Designing a nanobody against a basic, mixed-chemistry patch on the RNase P protein

The target is the ribonuclease P protein component from a Chloroflexota bacterium, the protein partner of an RNA enzyme that matures tRNA. The site is awkward because it mixes several kinds of surface. One helix offers H92, R95, A96, S99, K100 and A103, so positive charge sits beside small side chains. Next to it are a greasy turn (L70, P71) and a loop with two acids (E109, D110) followed by glycine. A binder therefore has to cover nonpolar patches, satisfy exposed backbone and avoid piling more positive charge onto arginines. The structures and the binding effects below were all computed by a model, not measured, so whether any of these designs really binds is unknown. Numbering runs sequentially along each chain, not by an antibody scheme.

Target sequence: MRRAQRLRHRQEFAAVYRRGRPYRSDLLALRALRTGHEPSRFGFAVRQALGNAVVRNRVKRRLREAVRSLPVAAGWDLVLNARAGAVEAEYHQLRAEVSKLMARAGVLEDGKGTAG
Starting nanobody, the first baseline: QVQLQESGGGLVQAGGSLRLSCAASERTDSIFLMGWFRQGPGKEREFAAAILWDVGYTYYADSVKGRFTISRDNDKNTVYLQMNSLKPDDTAVYYCAASSGHNVRRVRGRSAYDYWGQGTQVTVSS

Folding the sequences together gives this model.
Amino acid sequence: MRRAQRLRHRQEFAAVYRRGRPYRSDLLALRALRTGHEPSRFGFAVRQALGNAVVRNRVKRRLREAVRSLPVAAGWDLVLNARAGAVEAEYHQLRAEVSKLMARAGVLEDGKGTAG
Amino acid sequence: QVQLQESGGGLVQAGGSLRLSCAASERTDSIFLMGWFRQGPGKEREFAAAILWDVGYTYYADSVKGRFTISRDNDKNTVYLQMNSLKPDDTAVYYCAASSGHNVRRVRGRSAYDYWGQGTQVTVSS
Repeated sequence: MRRAQRLRHRQEFAAVYRRGRPYRSDLLALRALRTGHEPSRFGFAVRQALGNAVVRNRVKRRLREAVRSLPVAAGWDLVLNARAGAVEAEYHQLRAEVSKLMARAGVLEDGKGTAG
Repeated sequence: QVQLQESGGGLVQAGGSLRLSCAASERTDSIFLMGWFRQGPGKEREFAAAILWDVGYTYYADSVKGRFTISRDNDKNTVYLQMNSLKPDDTAVYYCAASSGHNVRRVRGRSAYDYWGQGTQVTVSS
């Protein structure tokens, strides 16, 4: 994932948490803030309670990969938070939940897809 | 590694219908986008339709919108292309394609797809 597509500073995350619309699933939570700016930017959060740094970084890498595989539209700041079940989830489970949250939030390109 | 097997091609008169199928040899956990490309006589391989596996979103080339419908069967790791109101210009080899997650902002482009089938001939007579 390119550096320009990353939320990196505390203030950027705070804006998304304060002003973004929330969406939840069993494994993840998404906050989506329409910014109008390009490119869309992504933040990934895993609480310290969910594991040590190795565990948390693995979850973040898998979420980044799942997001990279999706046609996310421009103009958004997005934060994904891992819930407890995400630590032990299979990659395809994480990817499926990322996909569904992004679709619910209306952030996928061409948001008129045929829901299956 | 994923192997894709197309079926359902054949000869049909203009105005007729065909349904193509493409089965993936592996579980869908490594595949998130599947679709169909086609190559007519003397033409480049071009996008026809795709489906985003996890949520069922569909994408179509303008030339096939309203006539073709892509769908999936999660239990069989299979994607279908229902082709209605076929025209002679639809004559082509149809290739199934699948993506494992690279370069997906261009769903309609060949570079988004990592795995390809051998192709199935569709011939539409006047």

1. The first candidate carried one change, Y to K at position 57 in CDR2. It was a predicted loss, so the baseline stayed. Y57 had packed on the target's A103 and L108, and the model could not place K57 with any confidence. A likely reason is that lysine swaps a broad aromatic ring for a charged, flexible chain that suits those nonpolar neighbors poorly.

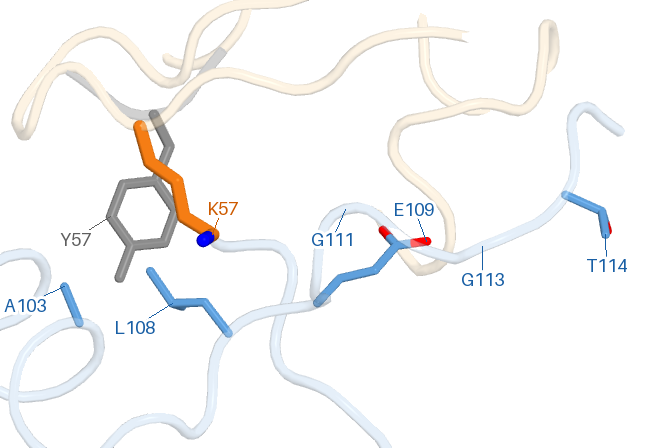
Close-up of Y57K near target residues A103, L108 and E109, with the old side chain in gray, the new one in orange and the target in blue. The close-ups each come from a single predicted structure, whose polar contacts are dashed; a bond that most other predictions lack is treated as absent in the text.

2. Next came D to E at position 29 (CDR1) with D to L at position 54 (CDR2). The pair is expected to be a weaker binder, and neither change was kept. In the baseline, D29 packed on H92 and its backbone hydrogen-bonded to R95, while D54 formed a salt bridge with R95 and packed on A96. No reliable pose emerged for the variant. Leucine cannot form that salt bridge, which may have contributed, but the two changes were not separated.

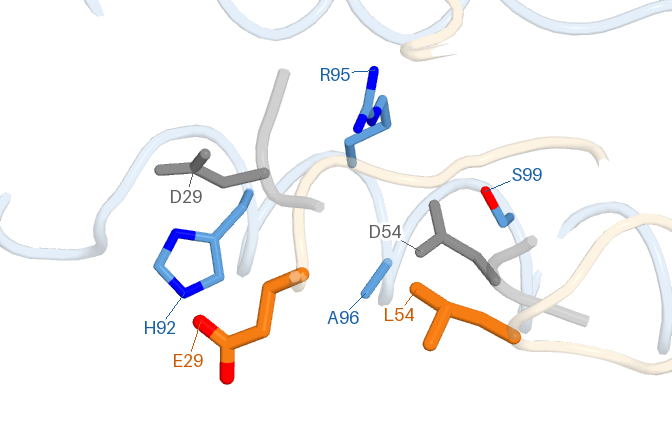
Close-up of D29E and D54L near target residues H92, R95, A96 and S99.

3. This candidate had D to Y at position 29. A predicted gain followed, and Y29 became part of the baseline. Y29 kept what D29 had: packing on H92 and a backbone hydrogen bond to R95. Elsewhere, the binder's R108 now packed on A115. The contacts at position 29 barely changed, so they explain little; tyrosine's larger ring may simply cover H92 better.

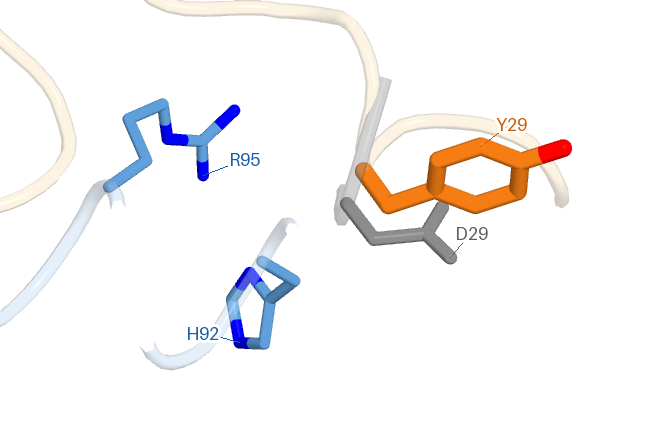
Close-up of D29Y near target residues H92 and R95.

4. Two changes were combined here: D to F at position 54 and G to S at position 109 in CDR3. The result was a large predicted loss, and the baseline held. D54 had its salt bridge with R95 and its packing on A96, whereas G109 had no steady contact to lose. The variant's pose was uncertain. Phenylalanine removes the negative charge facing R95, a plausible cause, though G109S could share the blame.

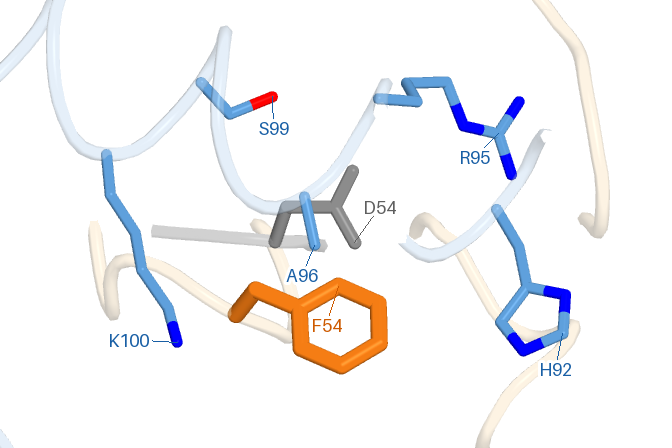
Close-up of D54F near target residues H92, R95, A96, S99 and K100.

5. Four changes went in together: Y to P at position 29, D to N at 54, G to E at 101 and G to L at 109. Binding was predicted to drop sharply, and none was carried forward. Y29 and D54 both engaged R95 in the baseline, G101 only grazed R68 and S69, and G109 touched nothing steadily. The model gave no dependable placement for the new side chains. Asparagine is close to aspartate in size but uncharged, so a lost ion pair may be part of the story.

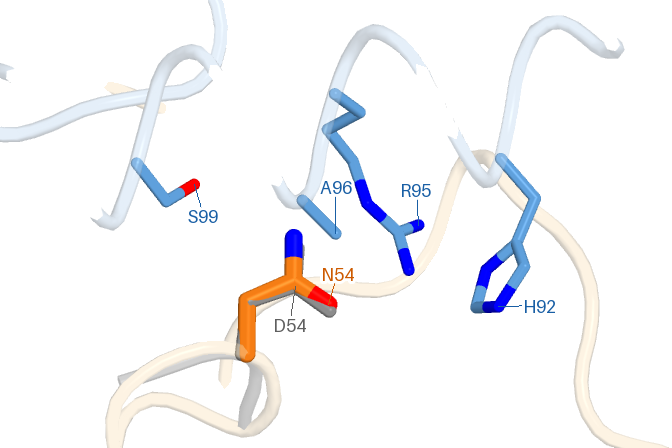
Close-up of D54N, laid onto the earlier design's pose, near target residues H92, R95, A96 and S99.

6. The next set was F to Y at position 32 (CDR1), D to W at 54, G to A at 101 and R to K at 105 (CDR3). It is expected to be a much weaker binder than the baseline, which was retained. F32 had packed on S69, Y91 and R95, and D54 had paired with R95; G101 and R105 made only glancing contacts. The new arrangement was not resolved. Tryptophan brings bulk without charge opposite R95, a reasonable suspect that this set cannot isolate.

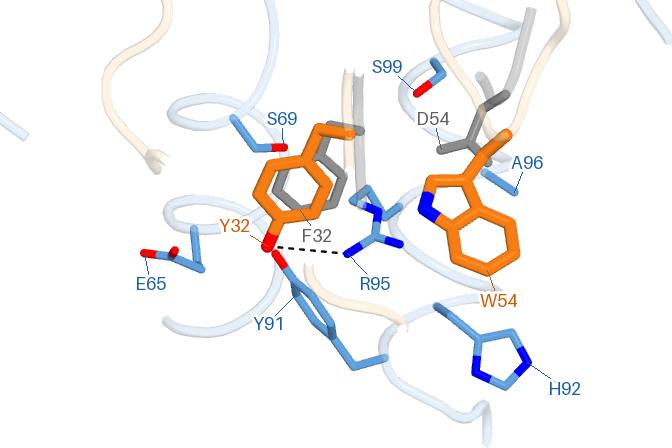
Close-up of F32Y and D54W near target residues S69, Y91, H92, R95 and A96.

7. This candidate combined V to L at position 55, Y to V at 57, R to H at 105 and G to L at 109. Another large predicted loss; the baseline did not move. V55 had packed on S99, K100 and A103, and Y57 on A103, L108 and D110. What replaced those contacts is unclear. Valine is much smaller than tyrosine and probably covers less of that surface, but three other changes came with it.

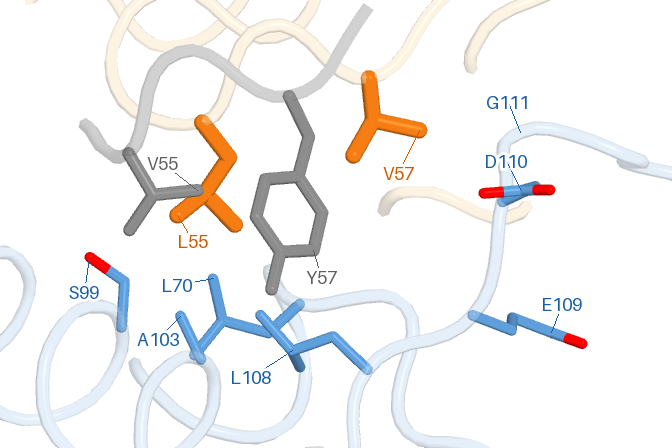
Close-up of V55L and Y57V near target residues S99, A103, L108 and D110.

8. Here the changes were L to F at position 52, Y to R at 57, R to S at 108 and G to L at 109. The model predicted far weaker binding, and all four were dropped. L52 had packed on P71. R108 had done more: its side chain hydrogen-bonded to the backbone of G111 and T114 and packed on T114, A115 and G116. The variant had no trustworthy pose. Serine is probably too short to replace arginine there, though the other changes may also have hurt.

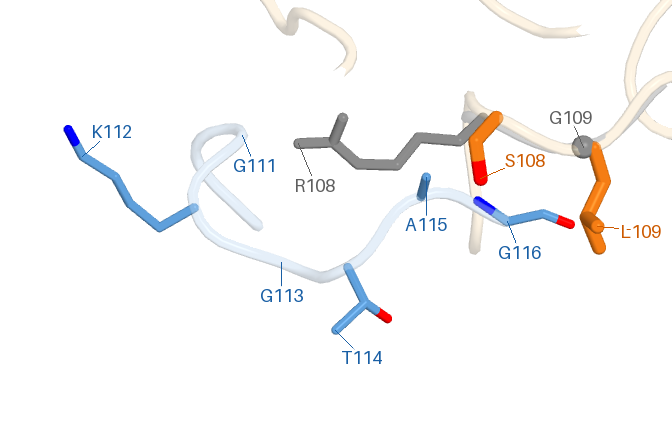
Close-up of R108S and G109L, laid onto the earlier design's pose, near target residues G111, T114, A115 and G116.

9. I to R at position 31, G to R at 101, R to H at 106 and G to R at 109 made up this candidate. It was a large predicted loss, leaving the baseline as it was. The original residues did little directly: I31 brushed R95, G101 brushed R68 and S69, and R106 brushed G116. The variant's contacts could not be assigned. New arginines near the target's R95 and R68 would be expected to repel them, which may explain part of the drop.

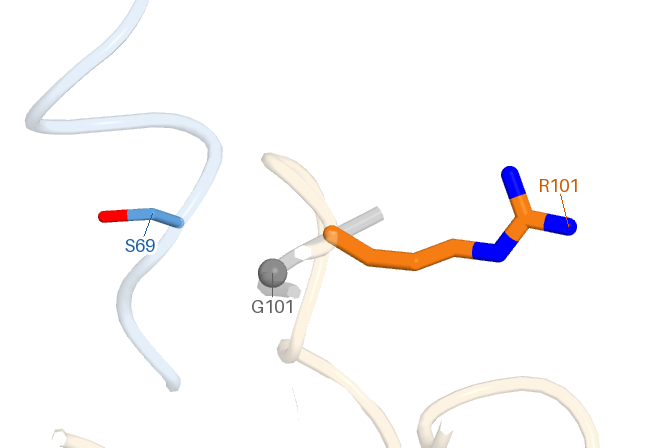
Close-up of G101R near target residue S69.

10. A single change followed, S to L at position 100 in CDR3. Predicted binding was about level with the baseline, so the change was not adopted. S100 had no steady contact, and L100 only skimmed R95. F32 gained packing on L70 while R108 lost packing on G116. That looks like an even trade, which would fit the flat result.

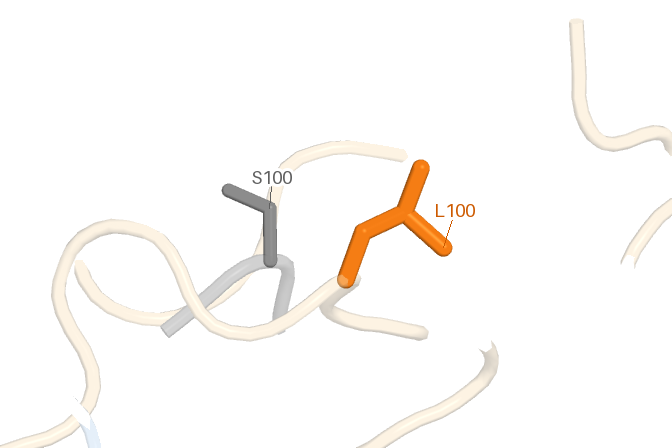
Close-up of S100L, with no target residue close enough to be drawn.

11. This set held D to E at position 54, Y to H at 59, G to Q at 101 and V to F at 107. It came out as a much weaker predicted binder, and the baseline stood. Y59 had hydrogen-bonded through its side chain to the backbone of E109 and packed on E109, D110 and G111, while V107 had packed on P71. No clear pose replaced these. D54E keeps the negative charge, so charge loss cannot be the reason; histidine's smaller ring at position 59 is one possibility.

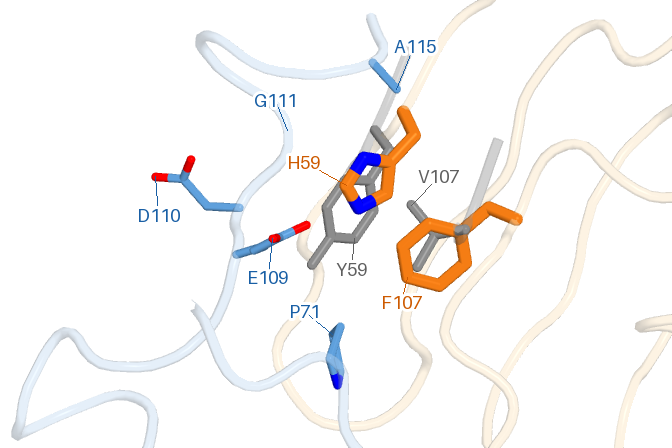
Close-up of Y59H and V107F near target residues P71, E109, D110 and G111.

12. L to F at position 33 in CDR1 was combined with S to L at position 100. This gave a large predicted gain, and both changes entered the baseline. F33, like L33, did not touch the target. L100 and S30 now made backbone hydrogen bonds to R95, F32 packed on L70, and the side chain of N103 hydrogen-bonded to the backbone of R68. Gone were Y29's backbone bond to R95, L52's packing on P71 and D54's salt bridge. S100L alone had been neutral, so the gain depended on L33F, alone or in partnership. The larger side chain may have resettled the loops.

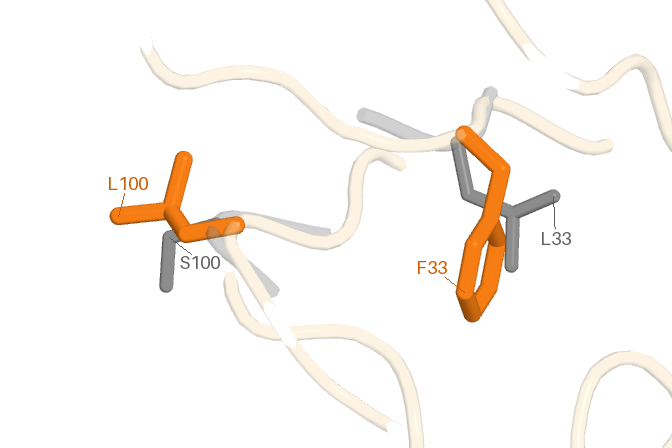
Close-up of L33F and S100L, with the old binder laid onto the new pose and no target residue close enough to be drawn.

13. Four changes arrived together: T to V at position 28, Y to D at 29, Y to M at 57 and R to E at 106. The set was a predicted gain, and all four were carried forward, returning position 29 to aspartate. D29 still packed on H92. M57 kept L108 and D110 but lost A103 and E109. Positions 28 and 106 had no steady contact before or after, and R105's side chain switched from the backbone of V72 to that of R68. These contacts do not show which change helped.

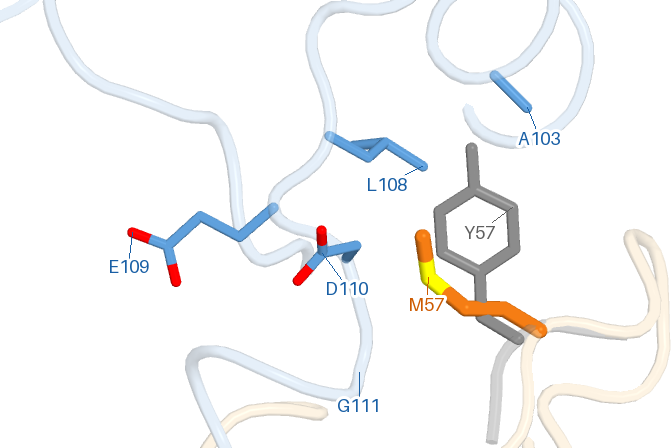
Close-up of Y57M near target residues A103, L108, E109 and D110.

14. L to M at position 52 was tried alone. The predicted effect was negligible, and leucine stayed. L52 had only a light touch on L70; M52 had the same, plus a faint one on S99. Both side chains are nonpolar and similar in size, which probably accounts for the tie.

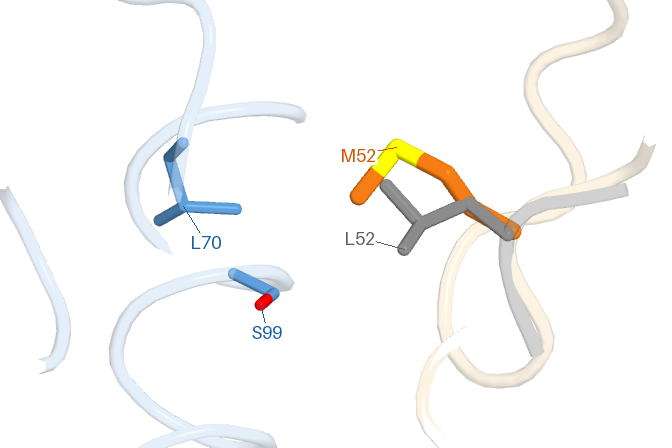
Close-up of L52M near target residues L70 and S99.

15. The change here was Y to L at position 59 in CDR2. On its own it produced a large predicted loss, so Y59 was kept. Y59 had packed on G111, and L59 found no steady contact at all. Leucine lacks tyrosine's reach and flat ring, the likely reason the contact vanished.

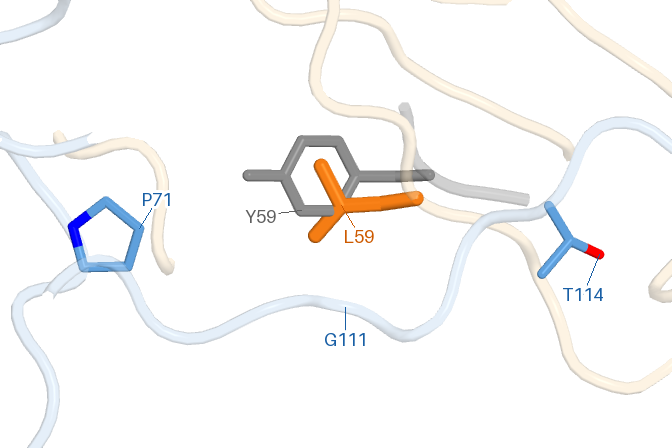
Close-up of Y59L near target residues P71, G111 and T114.

16. This candidate joined D to N at position 54, M to G at 57, Y to F at 59 and R to H at 108. It is expected to bind far more weakly, and the baseline was unchanged. D54 had packed on A96, M57 on L108 and D110, Y59 on G111 and R108 on G116. The new pose was too uncertain to read. Glycine has no side chain with which to replace M57, a probable contributor among four.

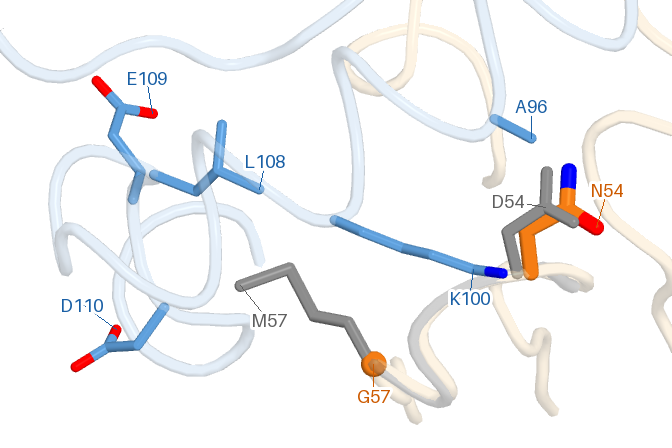
Close-up of D54N and M57G, laid onto the earlier design's pose, near target residues A96, K100, L108 and D110.

17. F to Q at position 32 was made by itself. A large predicted loss resulted, and F32 stayed. F32 had packed on S69, L70 and R95. Q32 kept R95 and gained a hydrogen bond to S69 but lost L70. Trading a nonpolar ring for a polar chain probably cost more than the new bond returned.

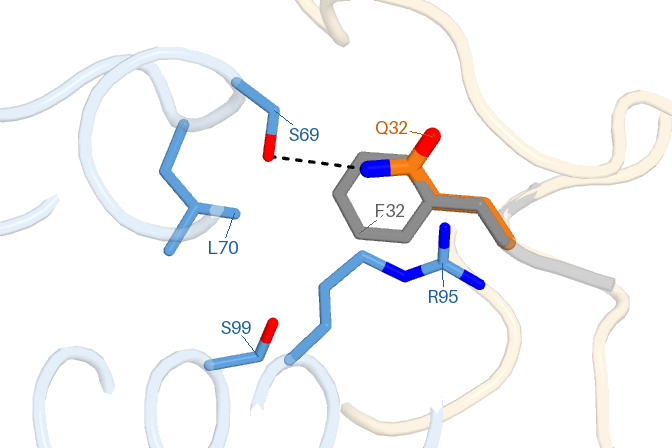
Close-up of F32Q near target residues S69, L70 and R95.

The overall best was the candidate from paragraph 13. Compared with the starting nanobody it carries T28V, L33F, Y57M, S100L and R106E, and it is expected to be a much stronger binder.

Final sequence: QVQLQESGGGLVQAGGSLRLSCAASERVDSIFFMGWFRQGPGKEREFAAAILWDVGMTYYADSVKGRFTISRDNDKNTVYLQMNSLKPDDTAVYYCAASLGHNVREVRGRSAYDYWGQGTQVTVSS

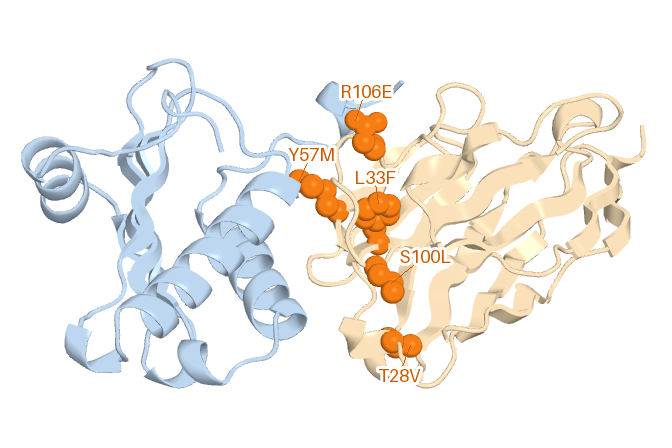
The whole final complex, with the target in pale blue, the binder in pale orange and the side chains that differ from the start as orange spheres.

What does this target want from a binder? The predictions favor an aromatic, nonpolar side chain at position 32, over S69, L70 and R95, and tyrosine at 59, against G111. Glutamine and leucine, respectively, failed there as single changes. Position 57 needs nonpolar reach toward L108: tyrosine and methionine both served, lysine alone lost, and valine, arginine and glycine appeared only in losing sets.

Keep aspartate at 54, with some doubt. Every replacement there lost, but always in company, and the best design no longer shows the salt bridge with R95, only packing on A96. Arginine at 108 likewise looks worth keeping, though its replacements were never tested alone. V55, N103, V104 and R105 complete the modelled contacts, with the side chains of N103 and R105 bonding to target backbone.

Position 52 tolerates leucine or methionine. Position 29 depends on context, since tyrosine helped early and aspartate returned within a winning set. Phenylalanine at 33 with leucine at 100 is favored as a pair, even though F33 never touches the target. Be wary of extra positive charge near R68 and R95, and of replacing G101 or G109, since every set that did so lost, although none isolated the glycine.